# Substitutions in a minibinder against an ACB domain-containing protein

Target, an ACB domain-containing protein: MPSAEFEEKAKAVSNLKTRPDDDALLKLYGLYKQATVGDNNTDKPGMFDLKGKYKWQAWKDLEGTSQEDAEQQYIAFATELIEKDN

Starting design, a 91-residue minibinder: SFESLLNAKEAVPYILYLYEMAMIKLRQGDFDSSLHYFKRAYALFLAKKEYMSPEIVKMLYDRLEEVTSALGRYVLRNFVSNVSEFYRDDQ

A model of the two together, with the target as the first chain:
């Protein structure tokens, strides 16, 4: 159900010239998952899944945000990052 | 190994030492050494935790979680080069 604009922004952030910082990467990931899947109902990753624990939490922190709201937040944040990449 | 010779009472301060070494090595940018110290701390923790009080187990677990959090941030910073790589590792 993601909009064409959402998909356009997702493609554009994948082609950024400059790597976003860690917090921006996690925010993009969390919003993407909340928009495309909804609430995080997965089990917390194990202690050795070093990246997975941050990704899981970034998504879990958005619990209760509707898919539509997460999509709009994603579009807004992605647009901000794309504009800074200039 | 030397660590297998420790009793539970000796293990607690040694796990904390290994934890501190893991944090020190990570601040120095030495990921491999940091991971090595963490793995030793965690192995000793698992081997001896059944002989420790619940309060000590929780304290040590929280310290080890601090190390894995710091290691995870380092991995994000240093081993993920773009947004596509980051998303697709979960797929």
């Amino acid at each position: 159900m993601p909009s064409a604009e959402f998909e356009e922004k997702a493609k554009a952030v994948s082609n950024l010239k400059t790597r976003p910082d860690d917090d921006a990467l996690l925010k993009l990931y969390g919003l993407y998952k909340q928009a495309t899947v909804g609430d995080n109902n997965t089990d917390k990753p194990g202690m050795f899944d070093l990246k997975g624990k941050y990704k899981w939490q970034a998504w879990k922190d958005l619990e209760g945000t509707s898919q539509e709201d997460a999509e709009q937040q994603y579009i807004a944040f992605a647009t901000e990052l794309i504009e800074k990449d200039n | 190994s030397f660590e297998s010779l420790l009793n539970a009472k000796e293990a607690v301060p040694y796990i904390l030492y290994l934890y501190e070494m893991a944090m020190i090595k990570l601040r120095q940018g030495d990921f491999d050494s940091s991971l090595h110290y963490f793995k030793r701390a965690y192995a000793l923790f698992l081997a001896k935790k059944e002989y420790m009080s619940p309060e000590i187990v929780k304290m040590l677990y929280d310290r080890l979680e601090e190390v894995t959090s710091a290691l995870g941030r380092y991995v994000l910073r240093n081993f993920v080069s773009n947004v596509s790589e980051f998303y697709r590792d979960d797929q």

The site has a hydrophobic loop at one end, made of target M47, F48 and L50, which meets binder helices 2 and 3. Helix 3 continues past target K51, K53 and Y54 toward R19, D22 and D23. Binder helix 4 and the tail after it cover a helical surface that includes target V13, L25, L26, L28, Y29, Y32 and K55.

All structures and outcomes here are model predictions, and experiments might show something different.

## Round 1: S81→W and V83→I

Binder S81, in a loop, only grazes target R19, while V83 in helix 4 sits against target V13, S14, P20 and L25. The pair underperforms the starting design in silico. The model cannot place the variant reliably, so its contacts are unknown. Both substitutions add bulk and may crowd the site, but their effects cannot be separated.

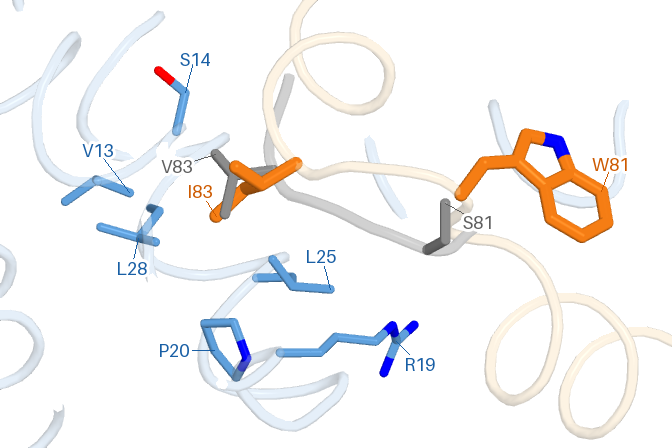
V83→I and S81→W near target V13, S14, R19, P20 and L25, with old side chains gray, new ones orange and target residues blue. These views use one predicted model apiece and draw its polar contacts as dashes; the text counts only contacts that most of the models share.

## Round 2: L76→Q

Binder L76 in helix 3 rests against target L26, K51 and Y54, and its backbone hydrogen-bonds to R19. With glutamine here, the design is far less likely to bind, by the model, and no dependable complex emerges. A polar amide is probably a poor replacement for leucine among these largely nonpolar contacts.

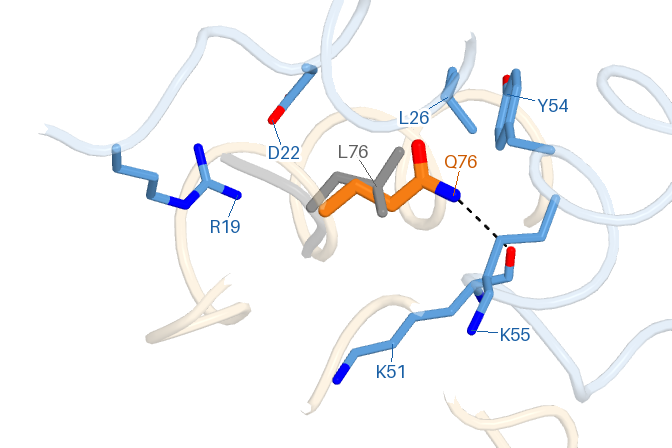
L76→Q among target R19, L26, K51 and Y54.

## Round 3: G72→M and F86→Y

Binder G72 in helix 3 lies just within reach of target L50 and Y54. F86 in helix 4 contacts target L25, L26, Y29 and K55, with a backbone hydrogen bond to K55. Together the substitutions are expected to hurt, and the binder's placement becomes uncertain. Methionine may lack room, or the tyrosine hydroxyl may sit badly beside the leucines.

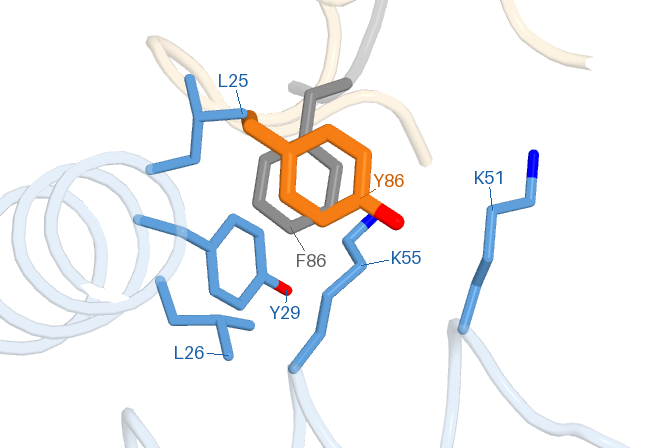
F86→Y beside target L25, L26, Y29 and K55.

## Round 4: Y42→F

Binder Y42 in helix 2 lies against target M47 and F48. Removing its hydroxyl makes little difference in silico, and the substitution is not kept. Phenylalanine touches the same residues, which suggests that the ring supplies the contact with this hydrophobic loop.

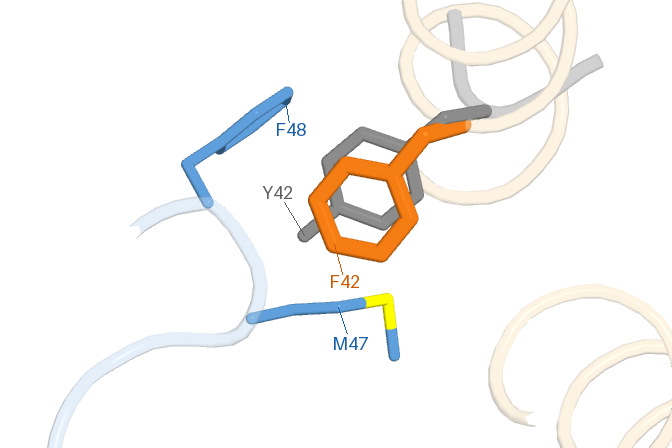
Y42→F against target M47 and F48.

## Round 5: Y61→R and S69→R

In binder helix 3, Y61 touches target M47 and S69 makes a backbone hydrogen bond to target Y54. By the model, this variant is less likely to bind than the starting design. It yields no trustworthy structure. Added positive charge near target K53 could be responsible, as could the loss of a ring against M47.

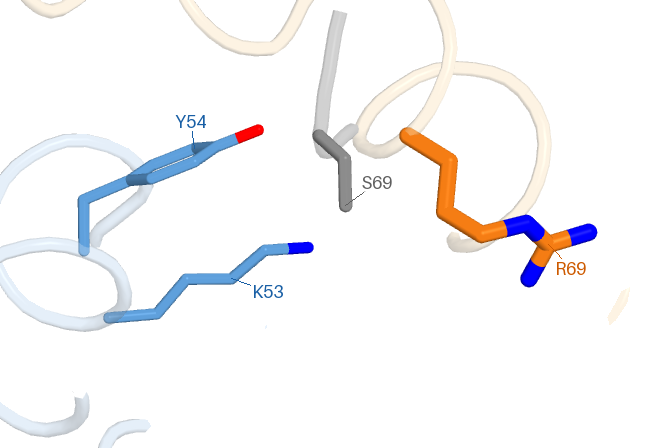
S69→R near target K53 and Y54.

## Round 6: Y87→M

Binder Y87 in helix 4 contacts target Y29 and Y32 and hydrogen-bonds to the backbone of L28. Methionine outperforms it in silico, and Y87→M is carried forward in the best design so far.

M87 gives up the hydrogen bond and nestles against target L28, Y29 and Y32. A flexible, nonpolar chain may fit between these residues better than a rigid ring. The binder's tail also gains hydrogen bonds, from the R88 backbone to target K55 and from D89 to target Y29, which could contribute.

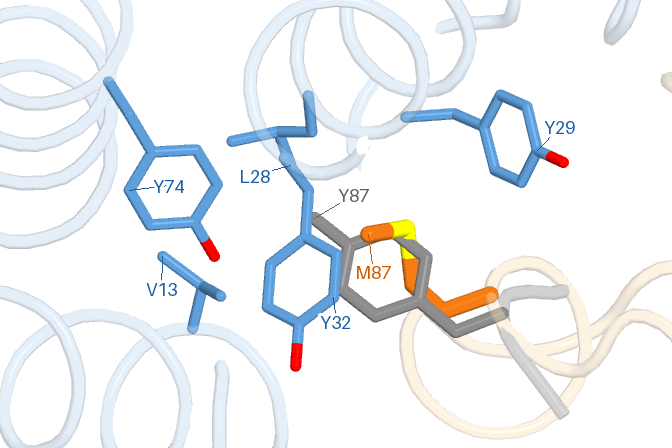
Y87→M among target V13, L28, Y29 and Y32.

## Round 7: G72→Y and D89→L

Binder G72 has only slight contact with target L50 and Y54. In the tail, D89 leans on and hydrogen-bonds to target Y29 and forms a salt bridge with K33. Relative to the best design so far, the pair is expected to hurt.

Y72 reaches target L26, L50, K51 and Y54, but binder F31 and V75 lose contact with L50, and L89 merely brushes target K51 and K55. The new ring may displace its neighbors, or the lost polar contacts may matter.

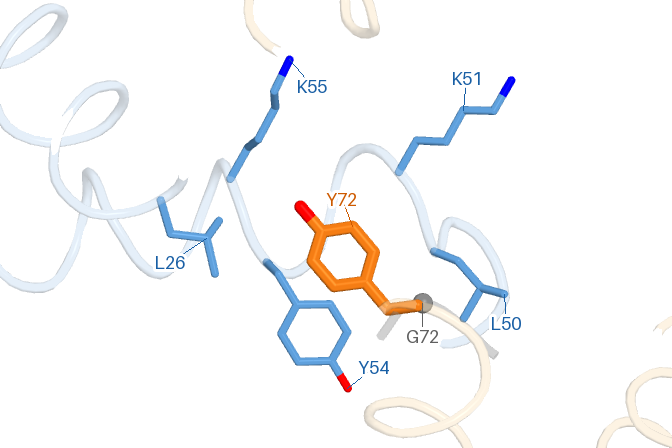
G72→Y facing target L26, L50, K51 and Y54.

## Round 8: D89→W

Binder D89, the partner of target Y29 and K33, now changes alone. The variant is about as likely to bind, by the model, and aspartate stays. W89 leaves both partners and lies on target K51. The aspartate's contacts therefore seem replaceable, which points tentatively to G72→Y as the problem in round 7.

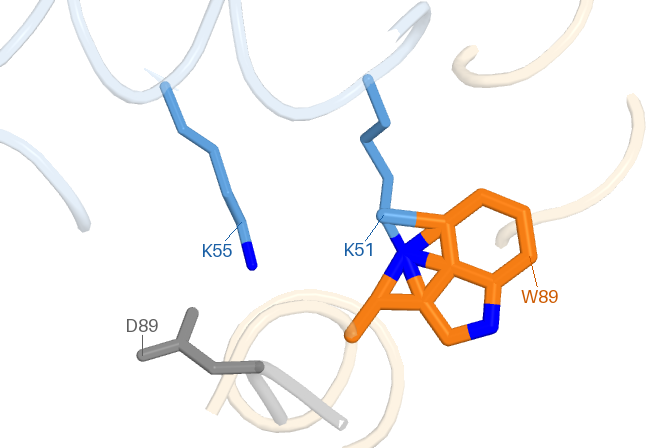
D89→W near target K51 and K55, with the old binder laid onto the new pose.

## Round 9: E65→Q

Binder E65 in helix 3 forms a salt bridge with target K53. The neutral amide is expected neither to help nor to hurt, and is not kept. Q65 hydrogen-bonds to K53 and touches target M47, so an uncharged polar partner appears sufficient for this lysine.

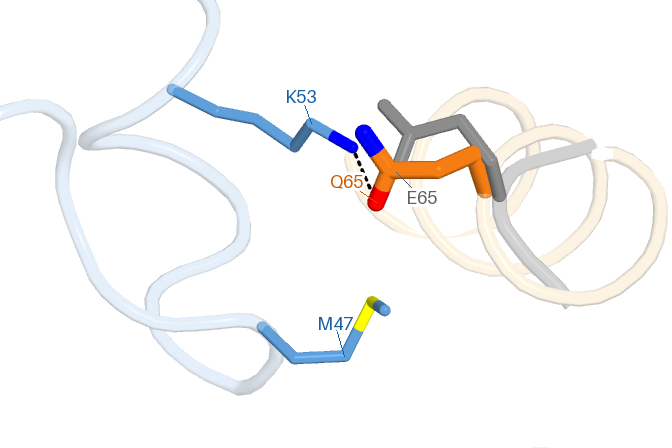
E65→Q beside target M47 and K53.

## Round 10: R73→K

Binder R73 in helix 3 makes salt bridges with target D22 and D23. Lysine performs about equally in silico, and arginine stays. K73 rests on target Y54 and makes neither salt bridge. Those pairings may add little, as is common where water competes for charged groups.

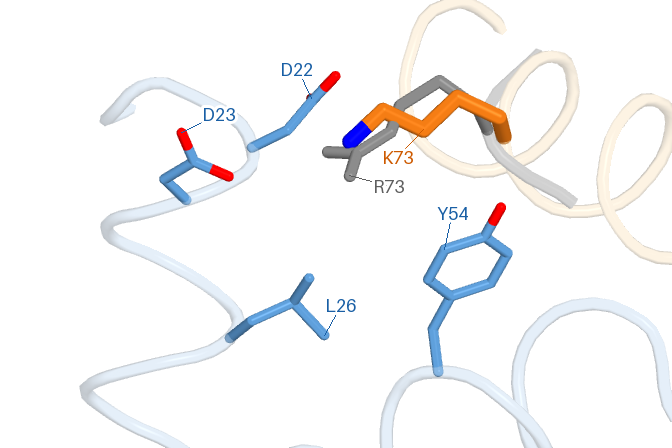
R73→K near target D22, D23 and Y54.

## Round 11: L76→I

In the best design so far, binder L76 contacts target K51 and Y54, with its backbone bonded to R19. Isoleucine is expected to help, and it is carried forward alongside M87.

I76 retains these contacts and adds target D22. Binder R77 also settles against D22, while R73 loses its salt bridge to that residue. Isoleucine has the size and nonpolar character of leucine but branches nearer the backbone, so the gain plausibly comes from shape.

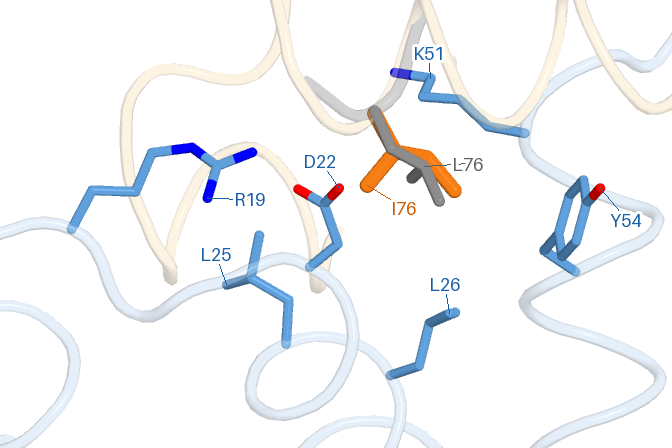
L76→I among target R19, D22, K51 and Y54.

## Round 12: Y42→F

Binder Y42 still touches target M47 and F48, now in a design with I76 and M87. The model finds binding about equally likely with phenylalanine, and tyrosine stays. F42 keeps both contacts, as in round 4, again suggesting that the hydroxyl is dispensable.

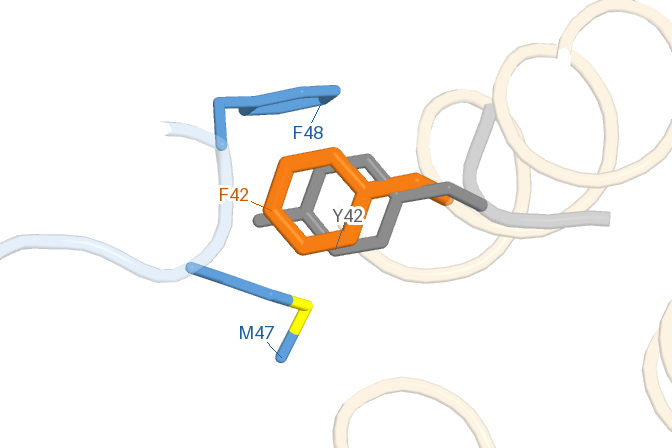
Y42→F next to target M47 and F48.

## Round 13: R88→Y

Binder R88, in the tail, hydrogen-bonds to target K55 through its backbone. Tyrosine leaves performance in silico essentially unchanged and is not kept. Y88 contacts target Y32, binder D89 switches its salt bridge from target K33 to K51, and binder D90 takes over the hydrogen bond to target Y29. The tail seems to have several comparable arrangements.

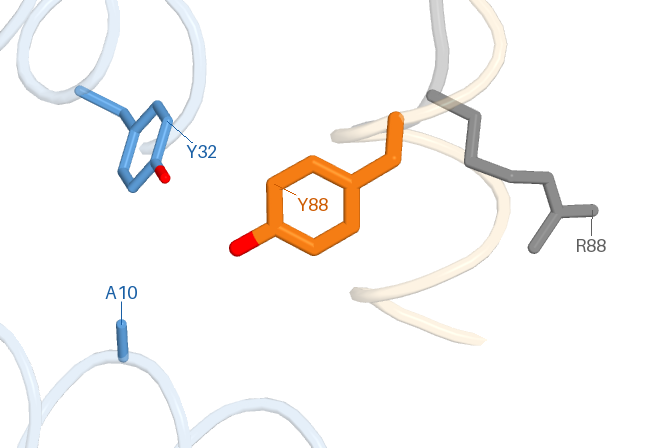
R88→Y near target A10 and Y32.

## Round 14: S69→K and I76→Y

Binder S69 hydrogen-bonds to target K53 and, through the backbone, to Y54. I76 sits against target D22, K51 and Y54. In silico, the pair underperforms the best design so far by a wide margin.

K69 loses the serine's bonds and hardly reaches Y54, and binder T68 loses its bond to K53. Y76 contacts target K51, Y54 and K55 and hydrogen-bonds to the K51 backbone, but leaves D22. The ring may be too large, or the lysine may repel K53; neither is tested alone.

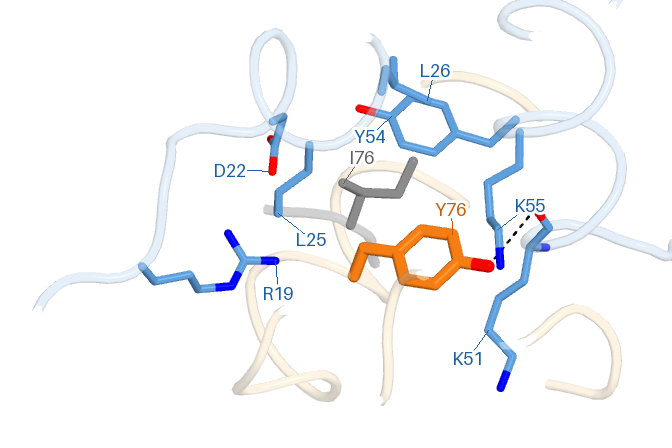
I76→Y among target R19, D22, K51, Y54 and K55.

## Round 15: R73→L

Binder R73 now pairs with target D23 and lies against Y54. Leucine is expected to have little effect, so arginine remains. L73 keeps only the Y54 contact. Taken with round 10, this suggests that the position needs neither a salt bridge nor a positive charge.

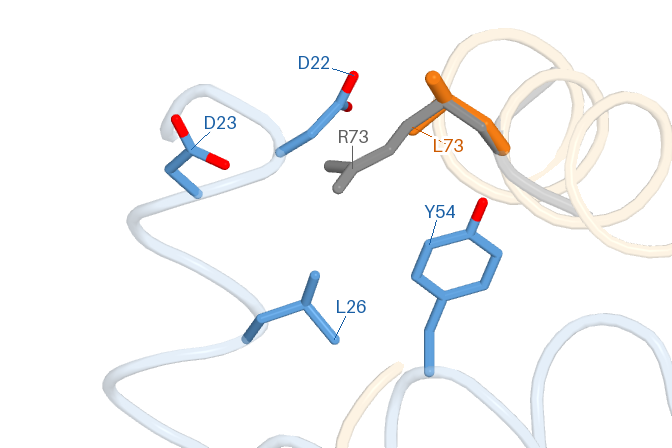
R73→L beside target D22, D23 and Y54.

## Round 16: F86→H

The ring of binder F86 lies among target L25, L26, Y29 and K55. Histidine makes the design much less likely to bind, by the model, which finds no reliable bound arrangement. Its smaller, more polar ring probably suits this hydrophobic patch poorly. Unlike in round 3, the effect can be assigned to position 86.

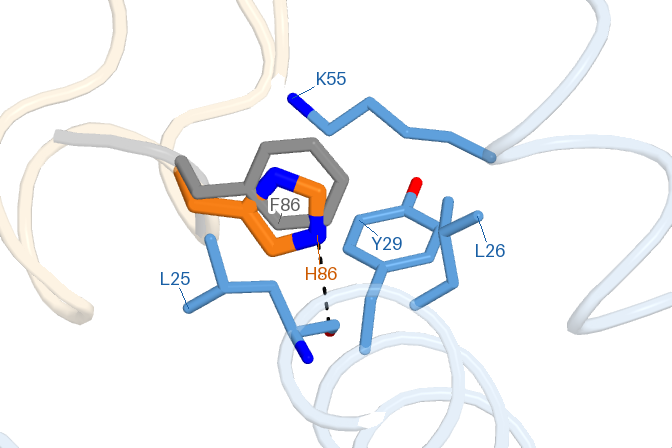
F86→H among target L25, L26, Y29 and K55.

## Round 17: R88→I

Binder R88 meets the target through its backbone bond to K55. The isoleucine variant performs on a par with the best design so far in silico and is not kept. I88 makes the same bond, consistent with a side chain that contributes little at the interface.

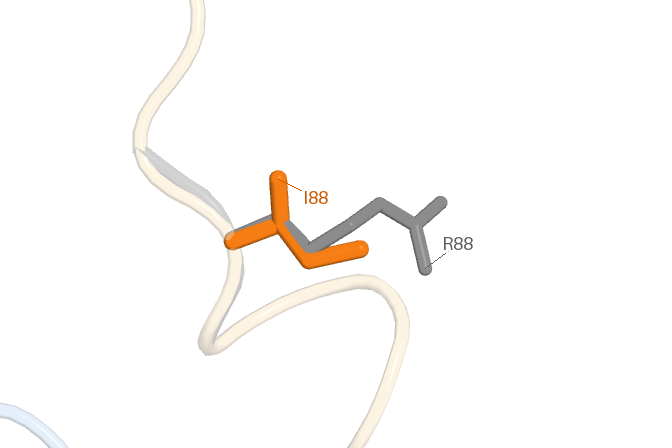
R88→I, with no target residue close enough to be drawn.

## Round 18: F38→A and R77→H

Binder F38 in helix 2 contacts target M47 and F48. R77 in helix 3 lies against target D22 and forms a salt bridge with it. The pair outperforms the best design so far in silico, and both substitutions are carried forward.

A38 still touches F48, and H77 stays against D22 with a hydrogen bond. Binder L35 and T68 now reach F48, and T68 bonds to the M47 backbone while leaving target L50. Removing the bulky ring may let the target loop settle closer, but histidine could also contribute, and neither substitution can be credited alone.

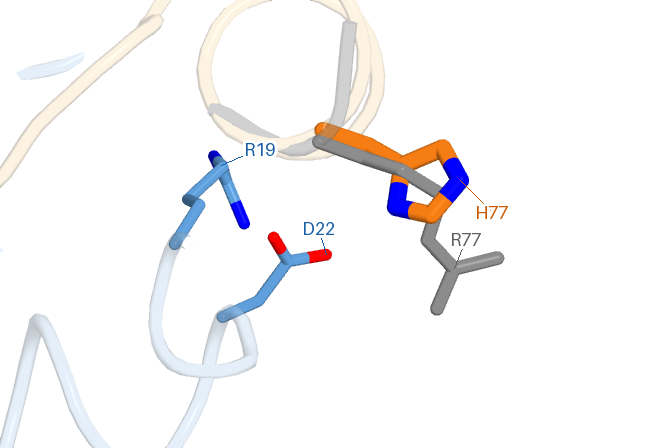
R77→H near target R19 and D22.

## The design with F38→A, L76→I, R77→H and Y87→M

Best design overall: SFESLLNAKEAVPYILYLYEMAMIKLRQGDFDSSLHYAKRAYALFLAKKEYMSPEIVKMLYDRLEEVTSALGRYVIHNFVSNVSEFMRDDQ

By the model, this design is far more likely to bind than the starting one, and its interface is predicted with confidence.

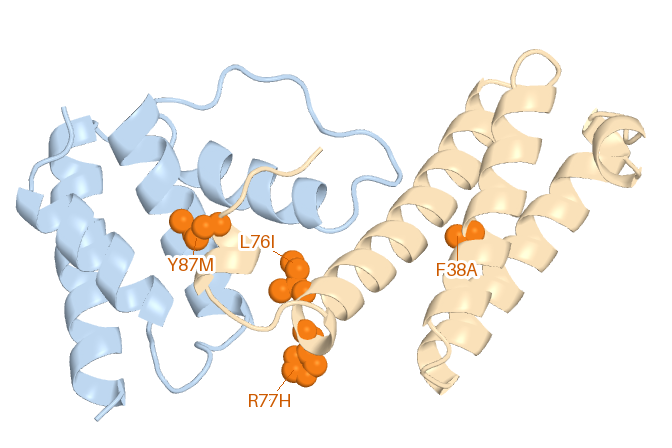
The whole final complex, with the target pale blue, the binder pale orange and side chains that differ from the start as orange spheres.

## What this target wants from a binder

The predictions favor well-fitted nonpolar side chains at binder positions 76, 86 and 87: isoleucine against target Y54 and D22, phenylalanine among L25, L26, Y29 and K55, and methionine against L28, Y29 and Y32. Polar replacements at 76 and 86 are the clearest things to avoid.

At the target's M47, F48 and L50 loop, the favored design offers a largely hydrophobic face, where either tyrosine or phenylalanine serves at binder position 42. Alanine at 38 is favored in combination with histidine at 77, across from target D22.

The predictions tolerate loss of charge at binder positions 65, 73, 88 and 89. They argue for caution with long, positive side chains at 61 and 69, and with added bulk at 72, 76, 81 and 83, although that evidence comes entirely from paired substitutions.